Biochemist: The target is large ribosomal subunit protein uL10 from Flavobacterium psychrophilum: MTREEKSIAIGDLTEKLAGTNILYVADISGLNAETTSNLRRACFKAGIKLEVVKNTLLVKAMEASDKDFGDLPLTLKGNTSIFFADVANGPAKIIKDFRKKSDKPLLKGAFINDEIYIGDNLLDSLVNLKSRDEVIGEIIGLLQSPAKRVIAALLNNAESKGEVAE

The starting antibody Fv is: VH: EVQLVESGGGLVQPGGSLRLSCAASGFTFSNARMNWVRQAPGKGLEWVGQIKSKAESYTTHYAESVKGRFTISRDDSKNSLYLQMNSLKTEDTAVYYCARIAPFKPESEYWGQGTTVTVSS VL: DIVMTQTPLSLSVTPGQPASISCKSSQSLVDEYGRNLLNWVLQKPGQSPQRLIYEASNGFSGVPDRFSGSGSGTDFTLKISRVEAEDVGVYYCMQYYTLLTFGQGTKLEIK

The two are predicted to dock like this:
Amino acid sequence: MTREEKSIAIGDLTEKLAGTNILYVADISGLNAETTSNLRRACFKAGIKLEVVKNTLLVKAMEASDKDFGDLPLTLKGNTSIFFADVANGPAKIIKDFRKKSDKPLLKGAFINDEIYIGDNLLDSLVNLKSRDEVIGEIIGLLQSPAKRVIAALLNNAESKGEVAE
Amino acid sequence: EVQLVESGGGLVQPGGSLRLSCAASGFTFSNARMNWVRQAPGKGLEWVGQIKSKAESYTTHYAESVKGRFTISRDDSKNSLYLQMNSLKTEDTAVYYCARIAPFKPESEYWGQGTTVTVSS
Amino acid sequence: DIVMTQTPLSLSVTPGQPASISCKSSQSLVDEYGRNLLNWVLQKPGQSPQRLIYEASNGFSGVPDRFSGSGSGTDFTLKISRVEAEDVGVYYCMQYYTLLTFGQGTKLEIK
Repeated sequence: MTREEKSIAIGDLTEKLAGTNILYVADISGLNAETTSNLRRACFKAGIKLEVVKNTLLVKAMEASDKDFGDLPLTLKGNTSIFFADVANGPAKIIKDFRKKSDKPLLKGAFINDEIYIGDNLLDSLVNLKSRDEVIGEIIGLLQSPAKRVIAALLNNAESKGEVAE
Repeated sequence: EVQLVESGGGLVQPGGSLRLSCAASGFTFSNARMNWVRQAPGKGLEWVGQIKSKAESYTTHYAESVKGRFTISRDDSKNSLYLQMNSLKTEDTAVYYCARIAPFKPESEYWGQGTTVTVSS
Repeated sequence: DIVMTQTPLSLSVTPGQPASISCKSSQSLVDEYGRNLLNWVLQKPGQSPQRLIYEASNGFSGVPDRFSGSGSGTDFTLKISRVEAEDVGVYYCMQYYTLLTFGQGTKLEIK
């Protein structure tokens, strides 16, 4: 790869990093072609962009970013793929599902709404994670459904008279 | 705008204890490794210790000169770094700075204004 | 433990003349990505330390172009192409390859 090609690749990664608040880094190497295709399809259906990246280019893009990736770059050893997501636990759910039958994907870490997570041992915790955007999306969904609008109105009425425990 | 503000310095007798605080703002504190650095009167900068980030399980490291006497802690919910200093010696007299140096975020080197500790009879 | 050795420890310079400060580490400061994990820090009289150069050769935002860093591995140099009155203070090299270690400092004075 030429110096020019590296510069373009770093620029493209930097723009993608700037445009996301949720990313995971994992090792997906060693999966057979069928499993890899299924993984990419699952990501596509969940709105997750999955890209294989060169570690040195990703480290340089993270350094150029305005976002604070902390020590996440320390995890970038061996084969690395990035999951770009809009939902905080989306990639975690997909990774966990595929781990039922395989040793991969192996989670290296995540950057979620300015917080850093490092290690595959956090996978279960990340599956259970909800973001503010995920909560906001659930509220919007309630407002767009007739049945959900009735439930929202009841919850709002109960809140004005006192707390509602769920 | 990044700010680091140290407090808790003062005069203490040898063998005494003192707790320093550093209030941080303007960056994601929980992602940061944090350092204490001191400077004795008329001397150079001396690293005291480091506490790792939340993602690194808050592990701590100390200079040999303070190991066993000083304890670094943090409270990420308050964006605060602490230095508990026990069994103080006259050699511990210094201005104490908190500092952030981020290897993977260039231009993320920040220093506080310092707080003065005087250990004297 | 990484030992940082600065030379000279004191430097007296006529305004407008160049200045050069050497920093040597007891081991390589190059990480697996080829970066030299060394910064230069300036402490002006009566002030806290302030950032100057990162990764051996890159100026922090707002640092004048007359400050330049060079070197790799174990040998590093800070140069001031034309010393000004505001440049007086103590210059430290700082490694962050493992934990932190400072050089002894170089006091810059105006003749």

Structural biologist: Every structure and binding effect here is a computed prediction rather than a measurement.

Biochemist: Take H:R33Q with H:E56F, numbering each chain sequentially, with H: for heavy, L: for light and no prefix for the target. Is that a mutant I'd regret ordering?

Structural biologist: Not really; predicted binding is about the same, so the starting design remains the baseline. H:R33 forms a salt bridge with D71, which glutamine only grazes. Meanwhile, H:F56 removes a negative charge beside D71 and extends the packing to L74 and I118. A loss and a gain may be cancelling out.

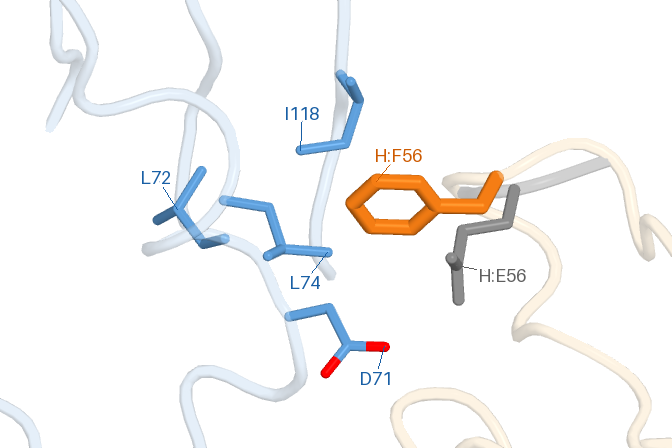
H:E56F near D71, L74 and I118, with the old side chain gray, the new one orange and target residues blue. Dashes in these pictures mark polar contacts in a single prediction; the text counts only contacts that most of the models share.

Biochemist: Does H:R33H with H:K105H undermine what the baseline already does well?

Structural biologist: Yes, predicted binding falls sharply. H:H33 keeps a hydrogen bond to D71 in place of the salt bridge. H:H105 still rests against D68 but loses lysine's hydrogen bond to the D66 backbone. Packing also disappears between H:E56 and D71, and between L:R35 and E63, so the disturbance seems to spread.

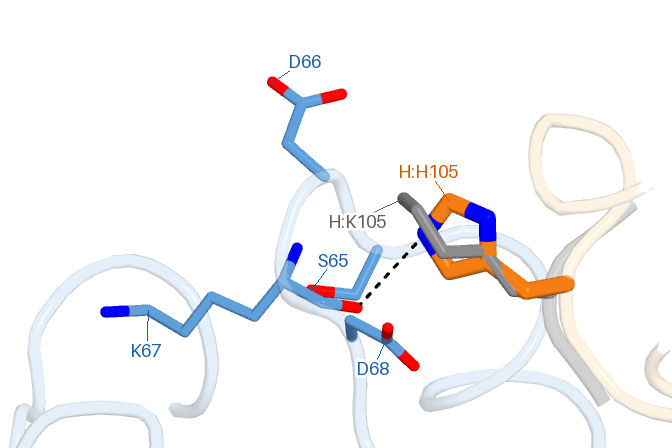
H:K105H beside target residues S65, D66, K67 and D68.

Biochemist: Does L:Y33L weaken or strengthen binding?

Structural biologist: It greatly weakens predicted binding. This CDR-L1 tyrosine lies against the helical residues T56 and V59 and hydrogen-bonds to the backbone of P73 and L76. The mutant has no reliable placement on the target, so I can only infer that a shorter, branched side chain cannot replace the ring's broad face.

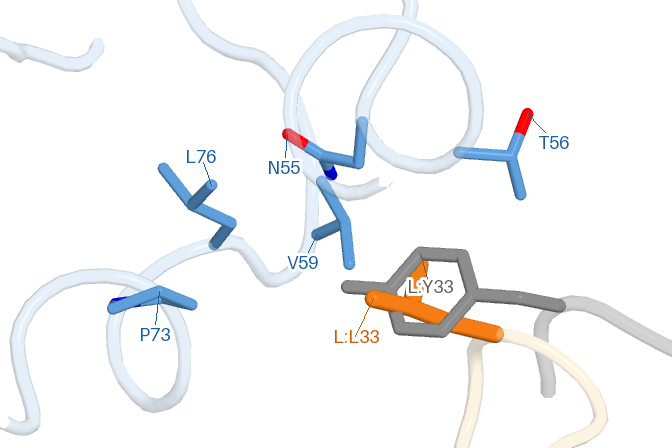
L:Y33L with target residues T56, V59, P73 and L76.

Biochemist: Would H:K105Y be a step backward?

Structural biologist: Yes, modelled binding is far worse. In CDR-H3, H:K105 lies along D68 and donates a hydrogen bond to the D66 backbone. Tyrosine leaves the binding mode uncertain. A flexible, positive side chain probably suits this acidic loop better than a bulky ring.

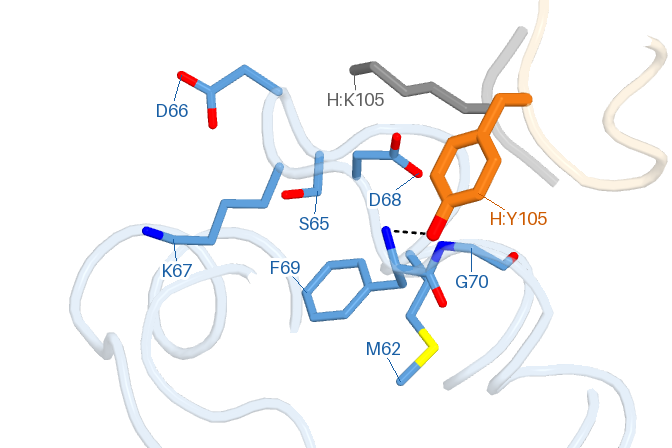
H:K105Y beside the target stretch from S65 to G70.

Biochemist: Would I regret ordering H:K105H on its own?

Structural biologist: Probably; expected binding is much poorer, with no dependable pose. So this substitution is damaging even with H:R33 intact. Histidine is shorter than lysine and mostly neutral, so it may lack both the reach to the D66 backbone and the charge to complement that loop.

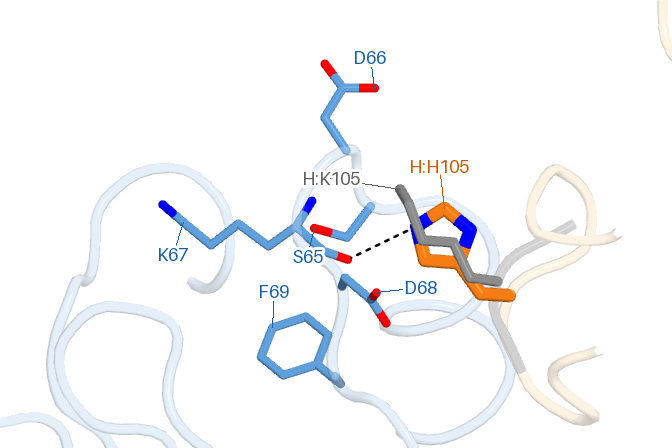
H:K105H with target residues S65 through F69.

Biochemist: Does pairing H:A55F with L:Y33L undercut the baseline?

Structural biologist: Yes, severely, according to the prediction. H:A55 normally nestles against the strand residues I116 and I118, while L:Y33 covers T56 and V59. The new contacts are unresolved. Since L:Y33L is harmful alone, this says little about H:A55F except that it offers no rescue.

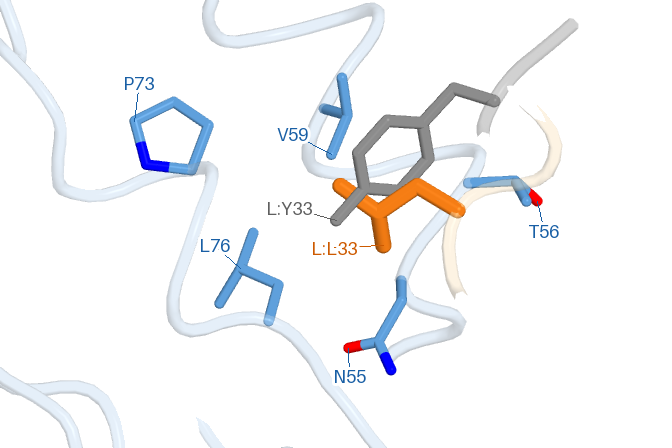
L:Y33L near target residues N55, T56, V59 and L76.

Biochemist: Do H:E56H and H:K105E together strengthen binding or weaken it?

Structural biologist: They weaken computed binding heavily, and the complex is too uncertain to read new contacts. Histidine removes the negative charge near D71, but glutamate replaces the lysine that engages D66 and D68. I suspect repulsion from that loop, though the pair doesn't separate the effects.

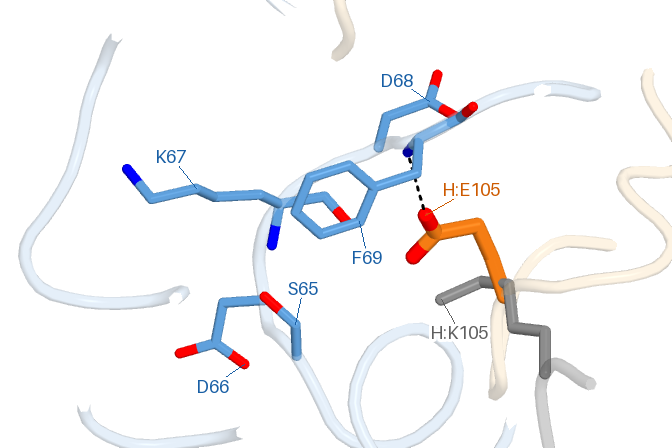
H:K105E beside target residues D66, K67 and D68.

Biochemist: Would H:S53F with H:E56A set this binder back?

Structural biologist: Yes, a long way in predicted binding. In CDR-H2, H:S53 only brushes D71, while H:E56 packs against it despite their matching charges. No trustworthy arrangement emerges for the mutant. Phenylalanine might crowd the site, and alanine might give up useful packing along with the charge.

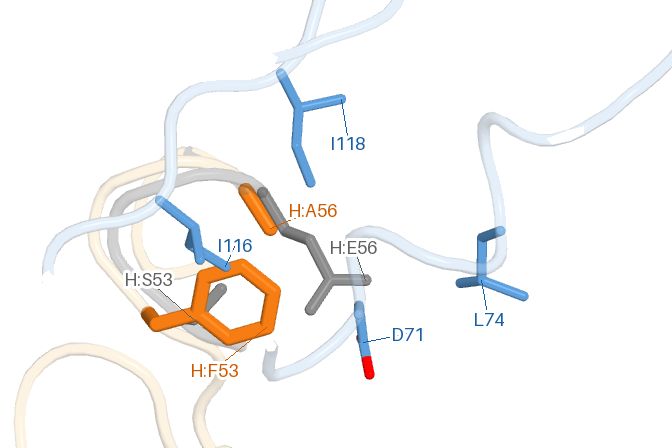
H:S53F and H:E56A with target residues D71, L74, I116 and I118.

Biochemist: Is H:R33I plus H:F104V an order I'd regret?

Structural biologist: Probably; it is predicted to bind far less well, and its position on the target is unclear. Isoleucine cannot reproduce the salt bridge to D71. H:F104 covers a hydrophobic patch made of V59, P73 and L74, which valine is probably too small to span. Either loss could matter.

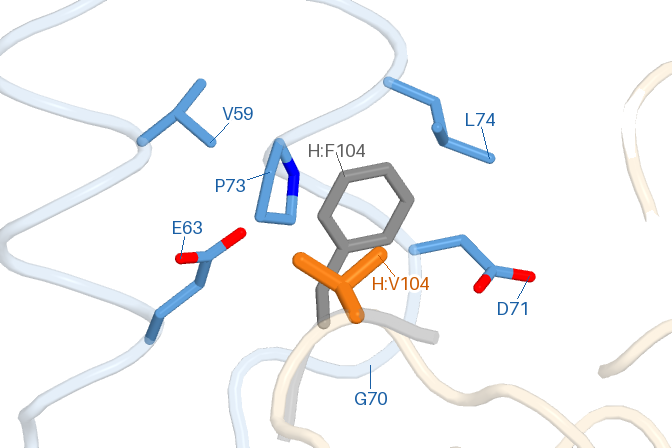
H:F104V near target residues V59, P73 and L74.

Biochemist: Does H:E107R with L:Y33F undermine what the baseline does well?

Structural biologist: No, it builds on it, with a large predicted gain, and becomes the new baseline. H:E107 has no stable target contact, whereas arginine hydrogen-bonds to the E63 backbone and brings positive charge to an acidic region. L:F33 gives up tyrosine's hydrogen bonds but stays against T56 and V59. The hydroxyl therefore looks dispensable here, although I can't assign the gain to either substitution alone.

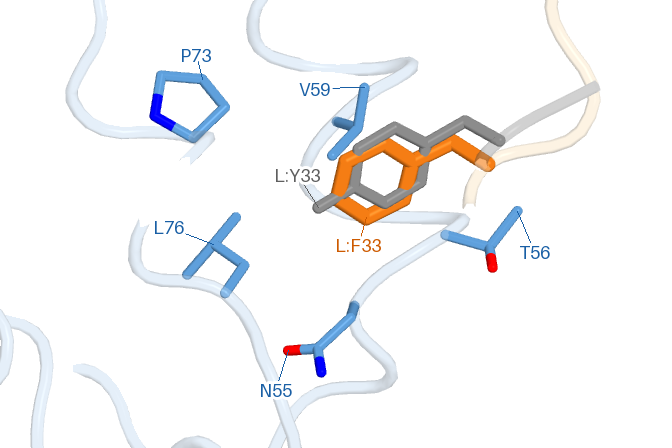
L:Y33F with target residues T56, V59, P73 and L76.

Biochemist: From that baseline, does H:F104P with H:R107K weaken or strengthen binding?

Structural biologist: It weakens modelled binding drastically, leaving no convincing pose. Proline removes the ring that covers V59, P73 and L74, and constrains the CDR-H3 backbone. Lysine preserves the charge at H:107 but may not reproduce arginine's hydrogen bond to the E63 backbone. Their shares of the loss are unknown.

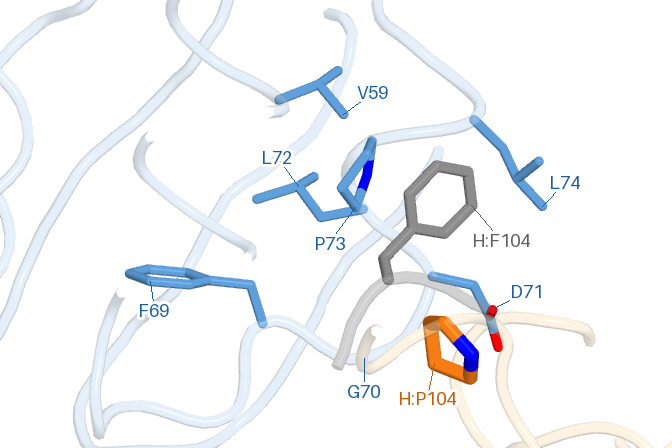
H:F104P, laid onto the earlier design's pose, near target residues V59, P73 and L74.

Biochemist: Would H:P106Q be a step backward?

Structural biologist: Yes, predicted binding drops steeply. H:P106 sits against E63, and where glutamine would sit is uncertain. Proline also restricts backbone motion, so it may hold CDR-H3 in a shape that presents H:F104, H:K105 and H:R107 to the target.

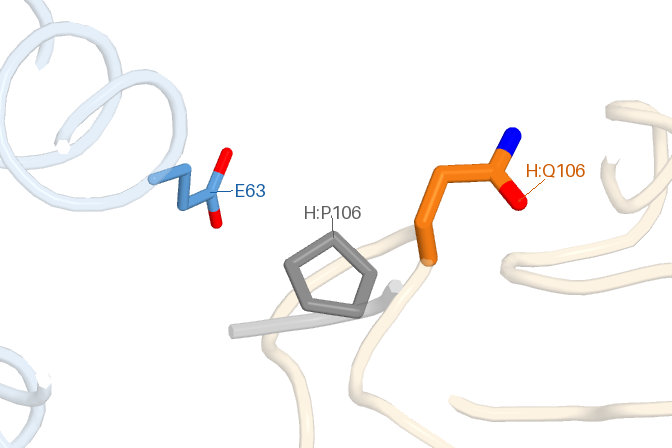
H:P106Q beside target residue E63.

Biochemist: Would I be sorry to order L:E32H with L:E55N?

Structural biologist: Probably; computed binding is much worse. L:E32 only skims K77 in this baseline, and histidine packs against it. L:E55 lies near the like-charged E63, while asparagine makes no lasting contact. Both changes look harmless or helpful, so the contacts don't explain the result, though losing an attraction to K77 might contribute.

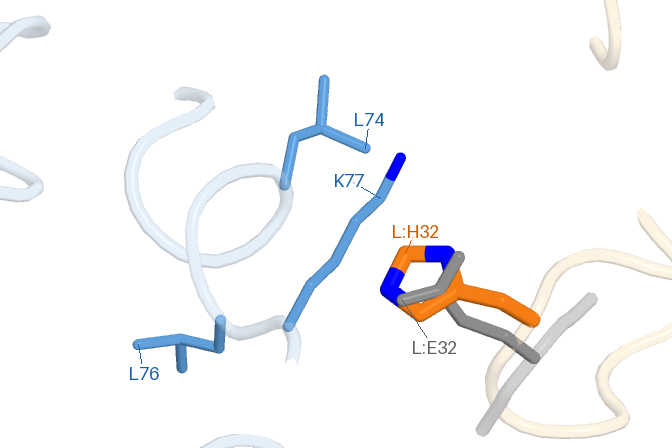
L:E32H with target residues L74, L76 and K77.

Biochemist: Do L:A56V and L:Y97L erode the baseline's strengths?

Structural biologist: No, they add to them: predicted binding improves, and both carry forward. Neither position, in CDR-L2 and CDR-L3 respectively, touches the target consistently before or after. An indirect effect on loop shape is possible, but the contacts offer no explanation.

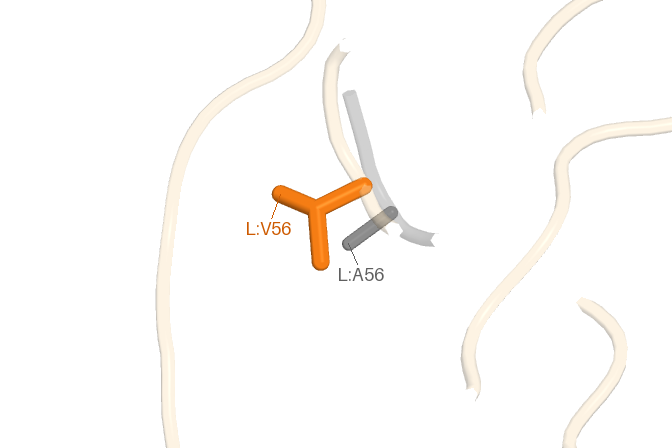
L:A56V, with no target residue close enough to be drawn.

Biochemist: Does H:E56L weaken or strengthen binding?

Structural biologist: It strengthens predicted binding and joins the baseline. Glutamate holds a negative charge against D71; leucine keeps that packing without the charge and also reaches I118. H:R33 loses its packing against D71 but retains the salt bridge. Less repulsion and more hydrophobic contact plausibly explain the gain, consistent with H:E56F perhaps offsetting H:R33Q earlier.

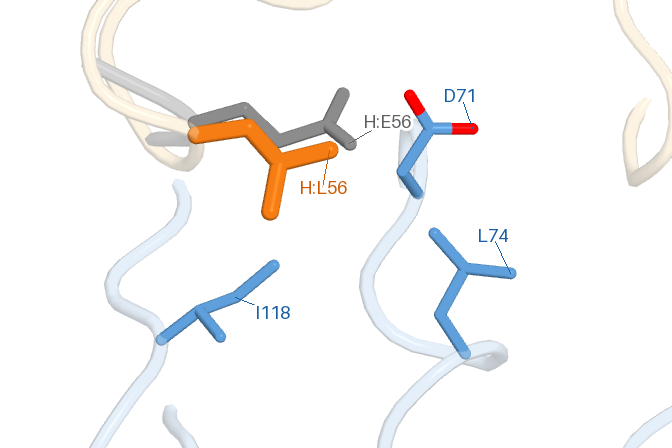
H:E56L near target residues D71, L74 and I118.

Biochemist: Would H:A55F with L:F33N move this binder backward?

Structural biologist: Yes, expected binding is far poorer. H:F55 adds Y117 to alanine's contacts with I116 and I118. However, L:F33 now covers N55, T56, V59 and L76, and asparagine retains only V59. H:L56 also loses I118, and H:R107 its hydrogen bond to the E63 backbone. The missing ring is a likely cause, given L:Y33L, but the bulk at H:55 could also displace its neighbor.

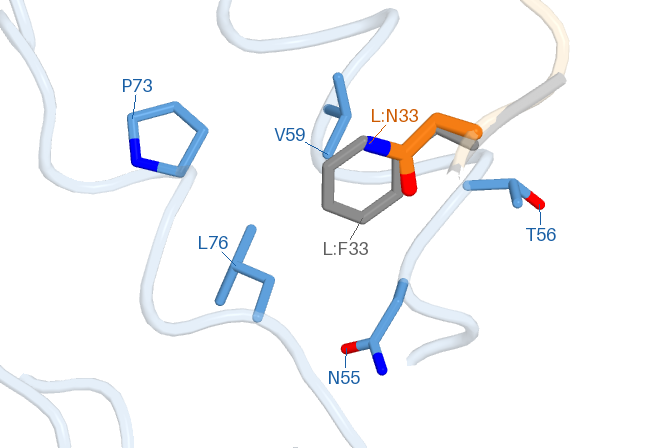
L:F33N with target residues N55, T56, V59 and L76.

Biochemist: Which design ranks highest overall?

Structural biologist: The one carrying H:E56L, H:E107R, L:Y33F, L:A56V and L:Y97L, which is predicted to bind far better than the start and has a confidently modelled interface. Its sequence is: VH: EVQLVESGGGLVQPGGSLRLSCAASGFTFSNARMNWVRQAPGKGLEWVGQIKSKALSYTTHYAESVKGRFTISRDDSKNSLYLQMNSLKTEDTAVYYCARIAPFKPRSEYWGQGTTVTVSS VL: DIVMTQTPLSLSVTPGQPASISCKSSQSLVDEFGRNLLNWVLQKPGQSPQRLIYEVSNGFSGVPDRFSGSGSGTDFTLKISRVEAEDVGVYYCMQYLTLLTFGQGTKLEIK

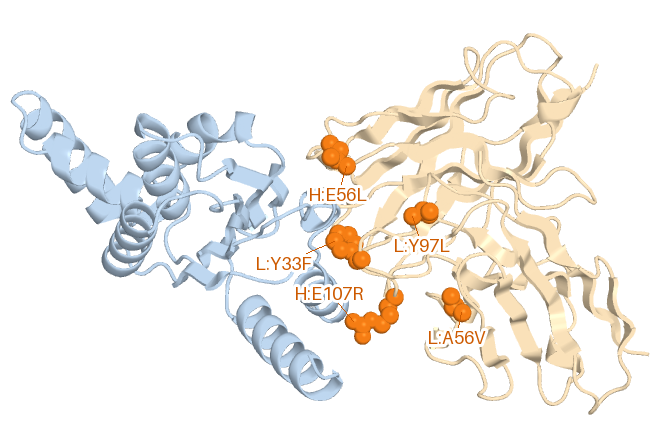
The whole final complex, with the target pale blue, the binder pale orange and side chains that differ from the start as orange spheres.

Biochemist: So what does this target want from a binder?

Structural biologist: The predictions favor positive side chains along its acidic surface: H:R33 at D71, H:R100 at D68 and L:R35 at E63. H:K105 and H:R107 add backbone hydrogen bonds between E63 and D66, and H:N31 does so at D68 and D114. L:E32 supplies the opposite charge for K77.

They also favor aromatic rings at H:104 and L:33 over the hydrophobic surface around V59, proline at H:106, and alanine at H:55 with leucine at H:56 toward I116 and I118. L:V56 and L:L97 help as a pair without steady target contact.

The clearest things to avoid, each shown by a single substitution, are histidine or tyrosine at H:105, leucine in place of the ring at L:33, glutamine at H:106 and glutamate facing D71 from H:56. Shrinking H:F104, enlarging H:S53 or H:A55, and replacing L:E32 and L:E55 also look risky, though those predictions come only from paired substitutions.